Point mutations in a minibinder against an alanine acetyltransferase

The binder covered a surface of an alphaproteobacterial alanine acetyltransferase made up of a short helix with its flanking loops, several strands bearing hydrophobic and acidic side chains, and a stretch rich in tyrosine and arginine. All structures and binding outcomes here were computational predictions, and none was measured experimentally.

Target sequence: MIARQLTLEDCQAVADLETQLFDGRFDAADLRALLGKPAFYGAVLPAADKPTTIHAYCLAYITSMQADIIAIGTDKTKQGRGFGRIILQHLIDVTEQQNVAEITLEVAADNMPARRLYDSCGFHVSGVRKNYYYRGENRCDAVIMVRQCDSAFP

Starting binder, 70 residues: MEPLDEYVVTFPSADDGRPLTIVVYRYEDDDGPYFLAYLYDDDGRERDTYEVDARYGRAYAIARVLLLDD

The predicted pose of the binder on its target:
């Protein structure tokens, strides 16, 4: 299983996962349009034996100075198997190849599994945003996490 | 009214590659939080203003602005 850049042909499969995980924030047409925008970067983790099956994906912006993670998602039936780490590491590798200074993300304060993953990949908390997300009619805080790019050359 | 948060990001424009700046402000009123996103060209002229859903955070809001800016 090797992560690769998201293509036009992946957009429907990623949109299906967006529906499964986030109630369809982006549909396939949205994703196709975003692939044409500067700085937008998507990646997928296809199944090794069935490349049209997508286990995980990420969506991000990568500029010359920083990257922002929009989403990292793993198929609900495939969670807990390290696929989120694989796709996150892929994005980290891409940003390092482009000499990006840092990667930023926002995550629900109580999403401890995601926060532990990010921490294990070198992200640290840089801020808190109170009552940032909706959760039904209730609100929850967001934590801002940042990873500094390794600027040392081998 | 003072914004609760401000985020600024600059992208190359899809049209001509010149810098395009998105400024996202988070506000809150009696109906809850919302974003106002301002789109500026490289000489500081405002091109557009959008009200964007606050449900999914500012990275999503920026994606919606990029989709609306053709």
């Amino acid at each position: 299983m090797i992560a690769r850049q998201l293509t036009l042909e992946d957009c429907q499969a990623v949109a299906d996962l967006e529906t499964q995980l986030f109630d369809g924030r982006f549909d396939a047409a949205d994703l196709r349009a975003l692939l044409g925008k500067p700085a937008f970067y998507g990646a997928v983790l296809p199944a090794a034996d069935k490349p049209t099956t997508i286990h995980a994906y990420c969506l991000a912006y990568i500029t010359s100075m920083q990257a922002d993670i929009i989403a990292i998602g793993t198929d609900k039936t495939k969670q807990g198997r390290g696929f989120g780490r694989i796709i996150l590491q892929h994005l980290i590798d891409v940003t390092e190849q482009q000499n990006v200074a840092e990667i930023t993300l926002e995550v629900a304060a109580d999403n401890m599994p995601a926060r532990r993953l990010y921490d294990s990949c070198g992200f640290h908390v840089s801020g808190v945003r109170k009552n940032y997300y909706y959760r039904g009619e209730n609100r929850c805080d967001a934590v801002i996490m940042v990873r500094q790019c390794d600027s040392a050359f081998p | 009214m003072e914004p609760l948060d401000e985020y600024v990001v600059t992208f190359p424009s899809a049209d001509d590659g010149r810098p395009l700046t998105i400024v996202v402000y988070r506000y809150e009123d009696d109906d809850g939080p919302y974003f106002l996103a301002y789109l500026y060209d490289d000489d500081g002229r405002e091109r557009d203003t959008y009200e964007v859903d606050a449900r999914y955070g500012r990275a999503y809001a920026i994606a919606r602005v990029l989709l609306l800016d053709d």

The starting binder presented its helix and several strands and loops to this surface. Each round mutated the best design so far, called the parent. Below, mutated residues belong to the binder and their contact partners to the target.

In round 1, making F35H and L66D raised predicted binding. In the third strand, Phe35 had only grazed target Tyr132, whereas His35 packed and hydrogen-bonded against it. In the helix, Asp66 kept leucine's backbone hydrogen bond to Lys37 and its packing on Tyr61, adding a hydrogen bond to Tyr61 and packing on Lys37. Both tyrosines thus gained polar partners, though the mutations' separate contributions were unresolved. Both were carried forward.

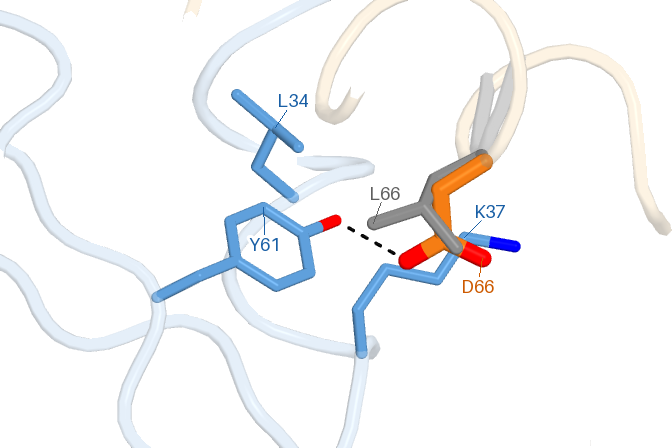
L66D beside target Leu34, Lys37 and Tyr61, with the old side chain gray, the new one orange and target residues blue. Dashes in these pictures mark polar contacts in a single prediction; the discussion ignores those that don't recur across predictions.

Carrying A54L and R58M in round 2, the binder was severely impaired in predicted binding and could not be placed reliably on the target. Loop residue Ala54 had lain against Tyr134, and helix residue Arg58 had formed a salt bridge with Glu106. Crowding by leucine, loss of the positive charge, or both could have been responsible.

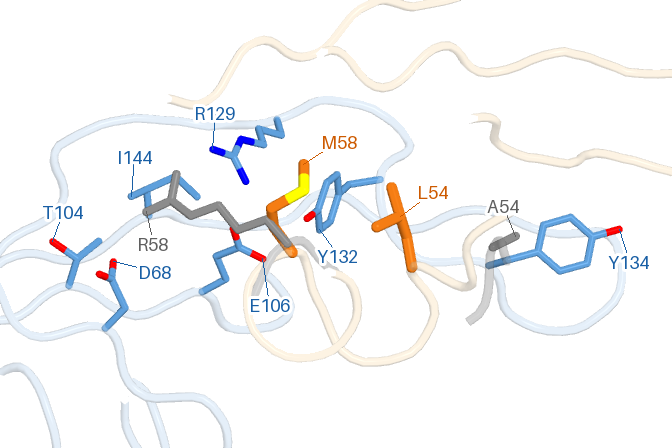
A54L and R58M among target Asp68, Glu106, Tyr132 and Tyr134.

Under F11E in round 3, modelled binding was worse. Phe11, in the first strand, had rested on target Ala39. Glutamate touched Pro38 and Ala39 and hydrogen-bonded to the Ala39 backbone, but binder Tyr7 lost its hydrogen bond to Gln66. A charge may have been poorly suited to this nonpolar patch.

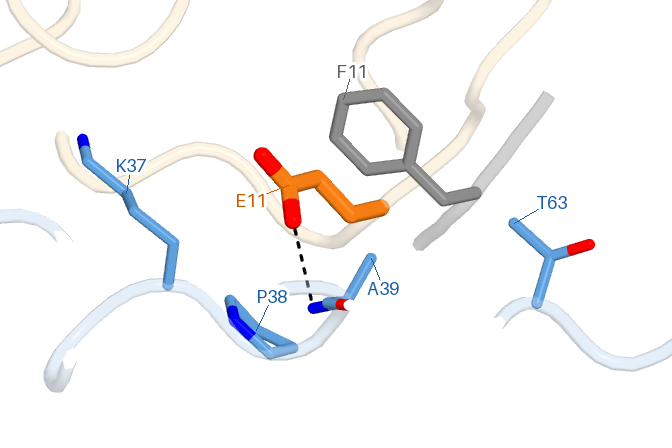
F11E near target Pro38, Ala39 and Thr63.

In round 4, the R64Q variant was predicted to engage the target far less strongly than the parent, and no dependable bound arrangement emerged. Arg64, in the helix, had formed a salt bridge with target Asp30, which neutral glutamine could not reproduce.

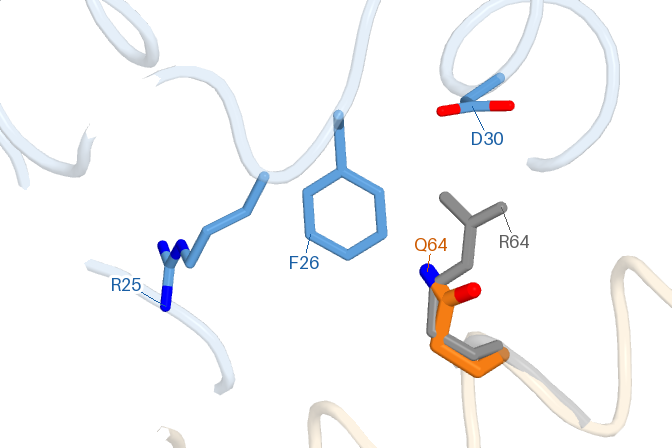
R64Q near target Arg25, Phe26 and Asp30.

Making D66L and D69V in round 5 lowered predicted binding. Both positions kept their backbone hydrogen bonds to target Lys37, but Leu66 lacked aspartate's other contacts with Lys37 and Tyr61, and binder His35 lost its hydrogen bond to Tyr132. Removing two acidic groups near a lysine may also have been costly.

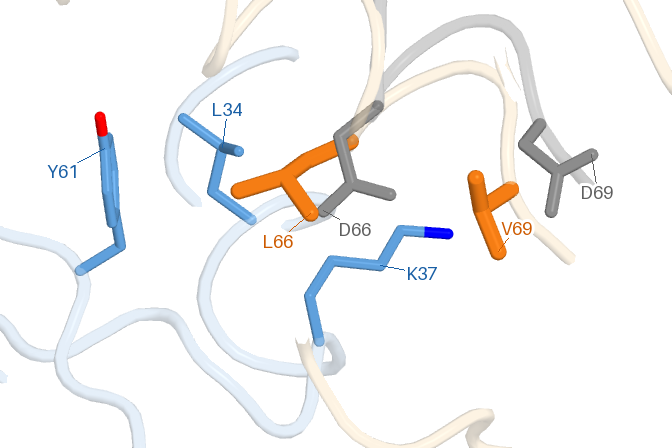
D66L and D69V beside target Lys37 and Tyr61.

With D66L alone in round 6, the binder was impaired in predicted binding. Leucine packed on target Tyr61 but could not hydrogen-bond to it through its side chain, and no longer packed on Lys37. Because His35 was retained, this reversal indicated that Asp66 was useful in its own right.

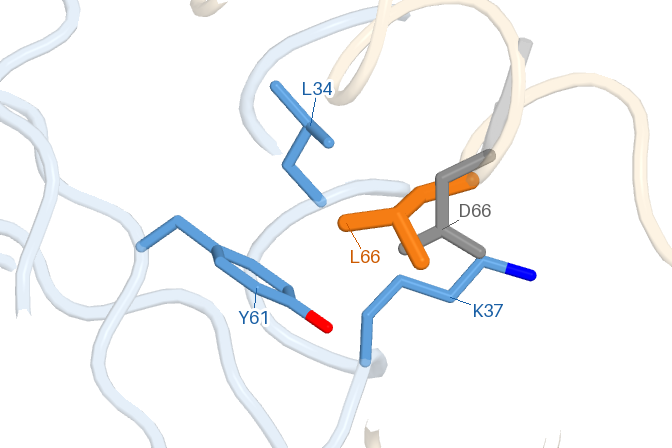
D66L beside target Leu34, Lys37 and Tyr61.

Under R64M in round 7, computed binding was much worse. Methionine merely brushed target Phe26, and the salt bridge to Asp30 was gone. With a polar and a hydrophobic replacement both faring badly, the positive charge appeared to be what mattered.

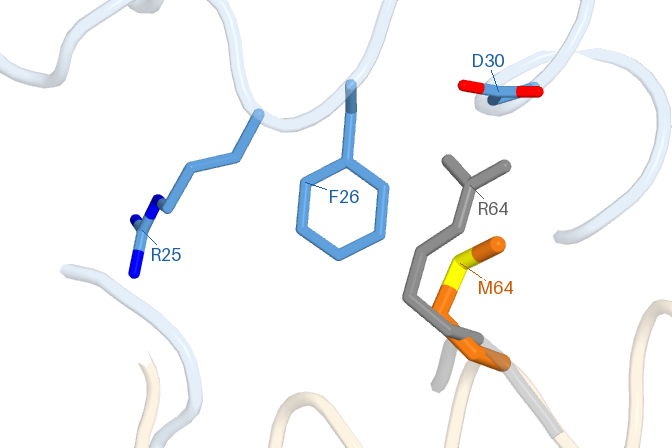
R64M near target Arg25, Phe26 and Asp30.

The G32P variant of round 8 was predicted to engage the target less strongly than the parent. Loop residue Gly32 had scarcely reached target Arg139, while proline packed on Tyr134. The contacts did not explain the decline, although proline may have restricted a turn that needed glycine's flexibility.

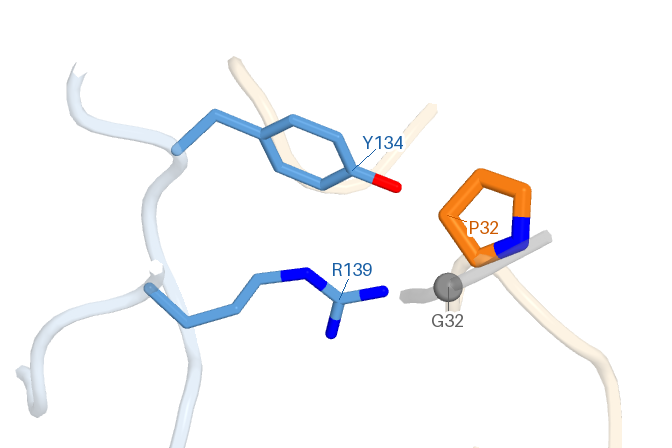
G32P near target Tyr134 and Arg139.

In round 9, making L67F sharply reduced predicted binding and left the binder's placement uncertain. Leu67, in the helix, had nestled among target Phe26, Asp30, Ala33 and Leu34. A rigid aromatic ring was probably too bulky for that space.

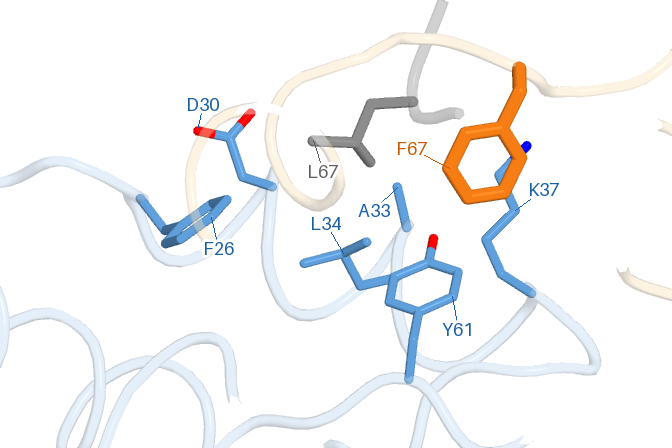
L67F, laid onto the parent's pose, among target Phe26, Asp30, Ala33 and Leu34.

Carrying Y7A and D69E in round 10, the binder was greatly impaired in modelled binding. Tyr7, in the first strand, had hydrogen-bonded to target Gln66 and Asp68, and Asp69, near the C-terminus, had made a backbone hydrogen bond to Lys37. Neither replacement held a lasting contact, so the cost could not be assigned to either one.

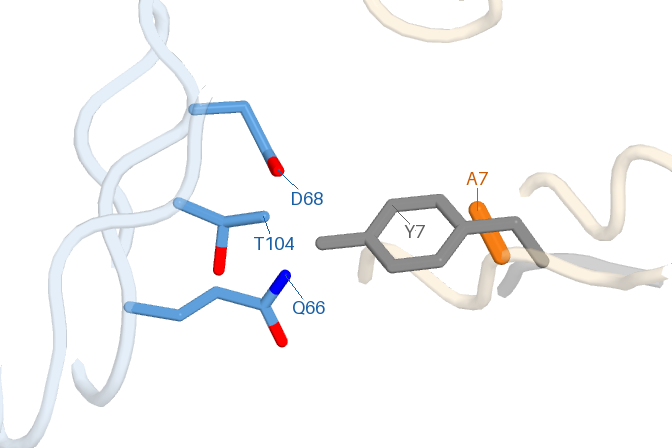
Y7A near target Gln66, Asp68 and Thr104.

Under R26Y in round 11, predicted binding was better. Arg26, in the second strand, had packed on target Arg129 and Tyr132, putting two positive charges close together. Tyrosine kept both packing contacts and presumably relieved the repulsion. The binder's first strand also gained contacts with Gln66, although binder Glu28 lost its salt bridge to Arg139. R26Y was carried forward.

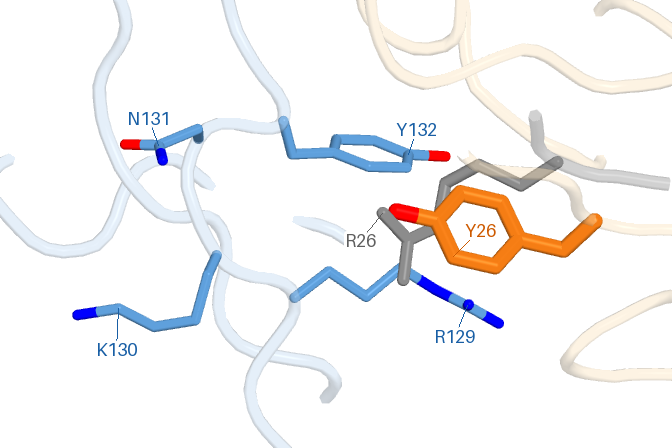
R26Y beside target Arg129 and Tyr132.

In round 12, the R55Q variant was predicted to engage the target more strongly than the parent. Arg55, in the loop before the helix, had packed on target Tyr133. Gln55 packed on both Tyr133 and Tyr134 and formed a backbone-to-backbone hydrogen bond with Tyr132, suggesting that the shorter, neutral side chain let the loop settle closer. R55Q was carried forward.

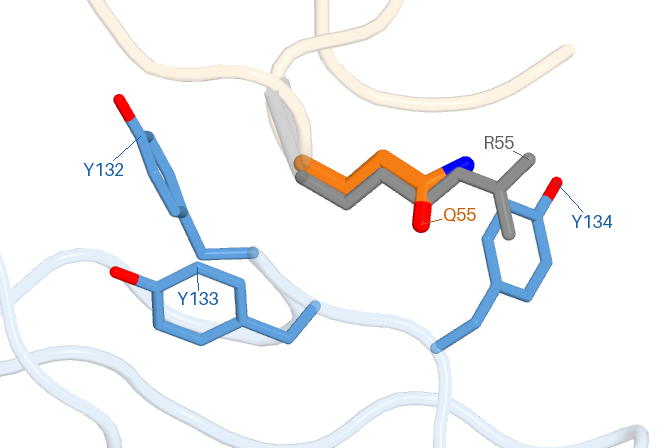
R55Q beside target Tyr132, Tyr133 and Tyr134.

Making A59I in round 13 caused a large fall in computed binding. Isoleucine packed on target Asp68 and Ile70, as alanine had from the same helix position, but the binder's first strand lost contacts with Thr63 and Gln66. The larger, branched side chain may have wedged the partners apart.

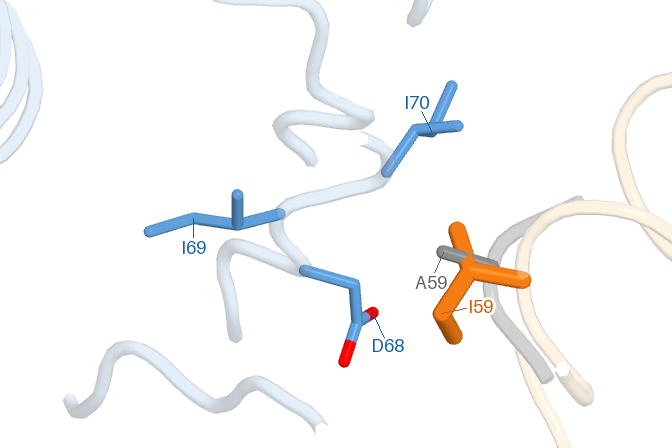
A59I against target Asp68, Ile69 and Ile70.

Carrying P33W in round 14, the binder was badly impaired in predicted binding. Pro33, in the third strand, had packed on target Arg139. Tryptophan instead reached Arg129, Tyr132 and the Lys130 backbone, while binder Ala54 and Gln55 lost their hydrogen bonds to Tyr132. The new contacts apparently came at the expense of that loop's fit.

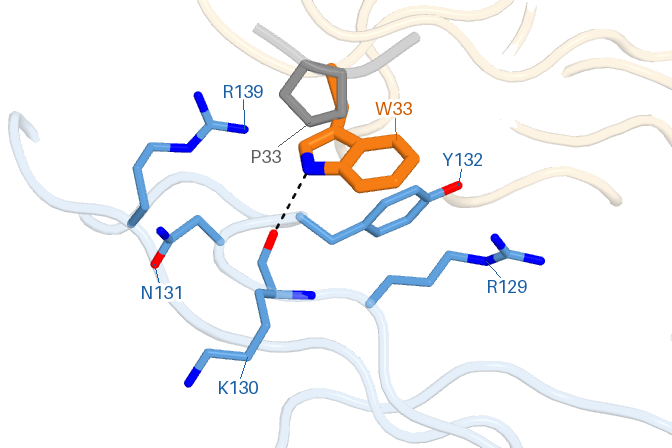
P33W among target Arg129, Lys130, Tyr132 and Arg139.

Under R58W in round 15, modelled binding was worse. Tryptophan hydrogen-bonded to target Asp68 and packed on Asp68, Thr104, Glu106 and Ile144, but arginine's salt bridge to Asp68 disappeared, as did the hydrogen bonds from binder Tyr7 to Gln66 and Asp68. Broader packing seemed not to make up for a positive charge at this acidic site.

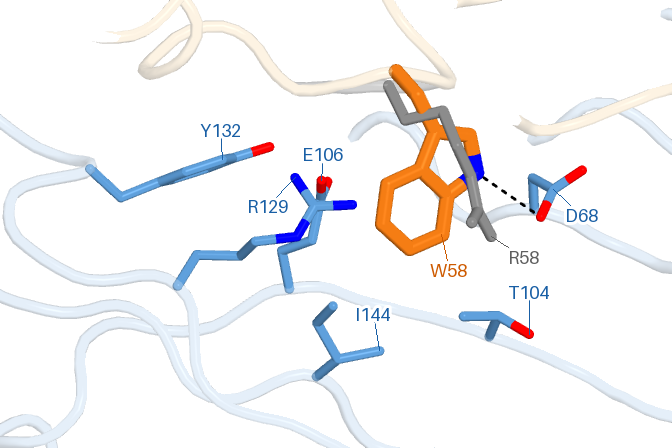
R58W among target Asp68, Thr104, Glu106 and Ile144.

The Y26F variant of round 16 was predicted to engage the target about as strongly as the parent. Phenylalanine packed on target Arg129 and Tyr132 just as tyrosine had, implying that an uncharged ring sufficed and the hydroxyl added little. The parent kept Tyr26.

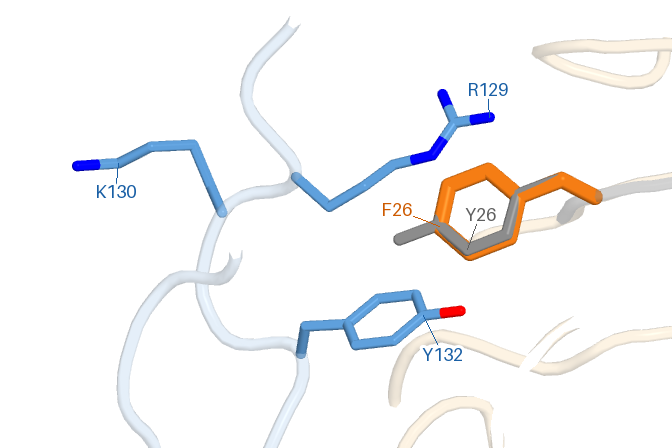
Y26F beside target Arg129, Lys130 and Tyr132.

In round 17, making F11W and R58N lowered predicted binding steeply. Trp11 kept phenylalanine's contact with target Ala39 and exchanged Thr63 for Pro38 and Tyr61. Asn58 lost the Asp68 salt bridge and only skimmed Glu106, Arg129 and Tyr132. The decline was consistent with the other replacements of Arg58, but a cost from Trp11 could not be excluded.

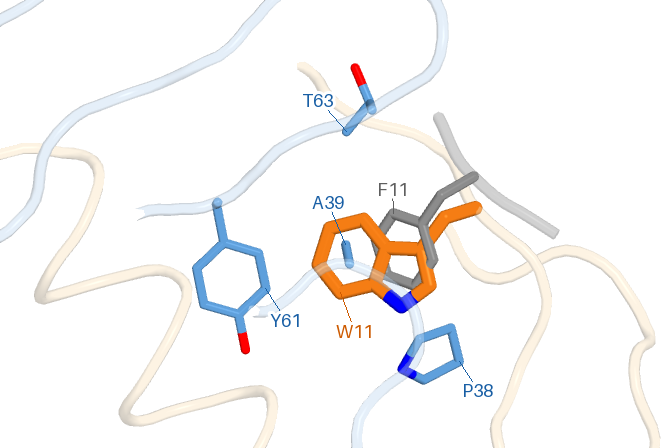
F11W near target Pro38, Ala39, Tyr61 and Thr63.

Carrying Y7I and D53I in round 18, the binder was heavily impaired in predicted binding, with no convincing complex. Tyr7 had hydrogen-bonded to target Gln66 and Asp68, and Asp53, in the fourth strand, had formed a salt bridge with Arg139. Isoleucine's side chain could supply neither interaction, and either loss may have been decisive.

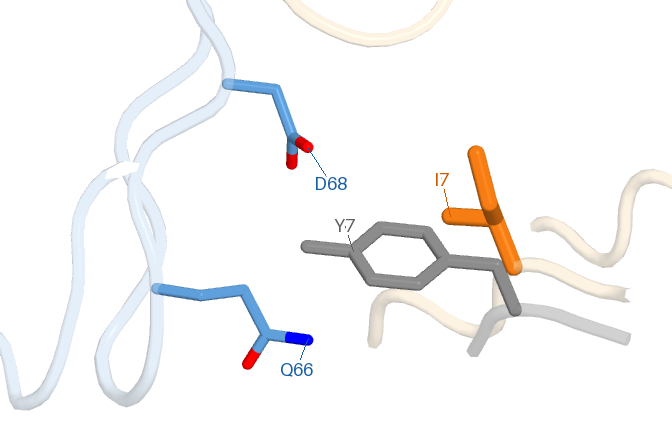
Y7I, laid onto the parent's pose, near target Gln66 and Asp68.

The best design was that of round 12, which combined R26Y, F35H, R55Q and L66D. Its interface was modelled with confidence, and its predicted binding was far better than that of the starting binder.

Final binder: MEPLDEYVVTFPSADDGRPLTIVVYYYEDDDGPYHLAYLYDDDGRERDTYEVDAQYGRAYAIARVDLLDD

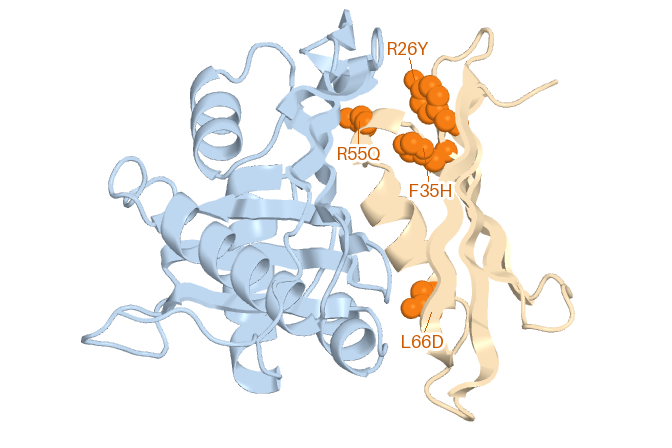
The whole final complex, with the target pale blue, the binder pale orange and side chains that differ from the start as orange spheres.

Overall, the predictions favored a binder helix that matched the target in charge and size: Arg58 facing target Asp68 and Glu106, Arg64 facing Asp30, and Asp66 beside Lys37 and Tyr61, with a small Ala59 against Ile70 and Leu67 against Ala33 and Leu34. Along the target's Arg129 to Tyr134 stretch, they favored an uncharged aromatic ring at binder position 26 and glutamine at 55. Binder Phe11 was preferred to glutamate on the Ala39 patch. Binder Tyr7, His35 and Asp53 made polar contacts that seemed worth keeping, though none was tested alone. The predictions disfavored removing the arginines at 58 and 64, placing a positive charge beside target Arg129, introducing proline at 32, and adding bulk at 33, 59 or 67.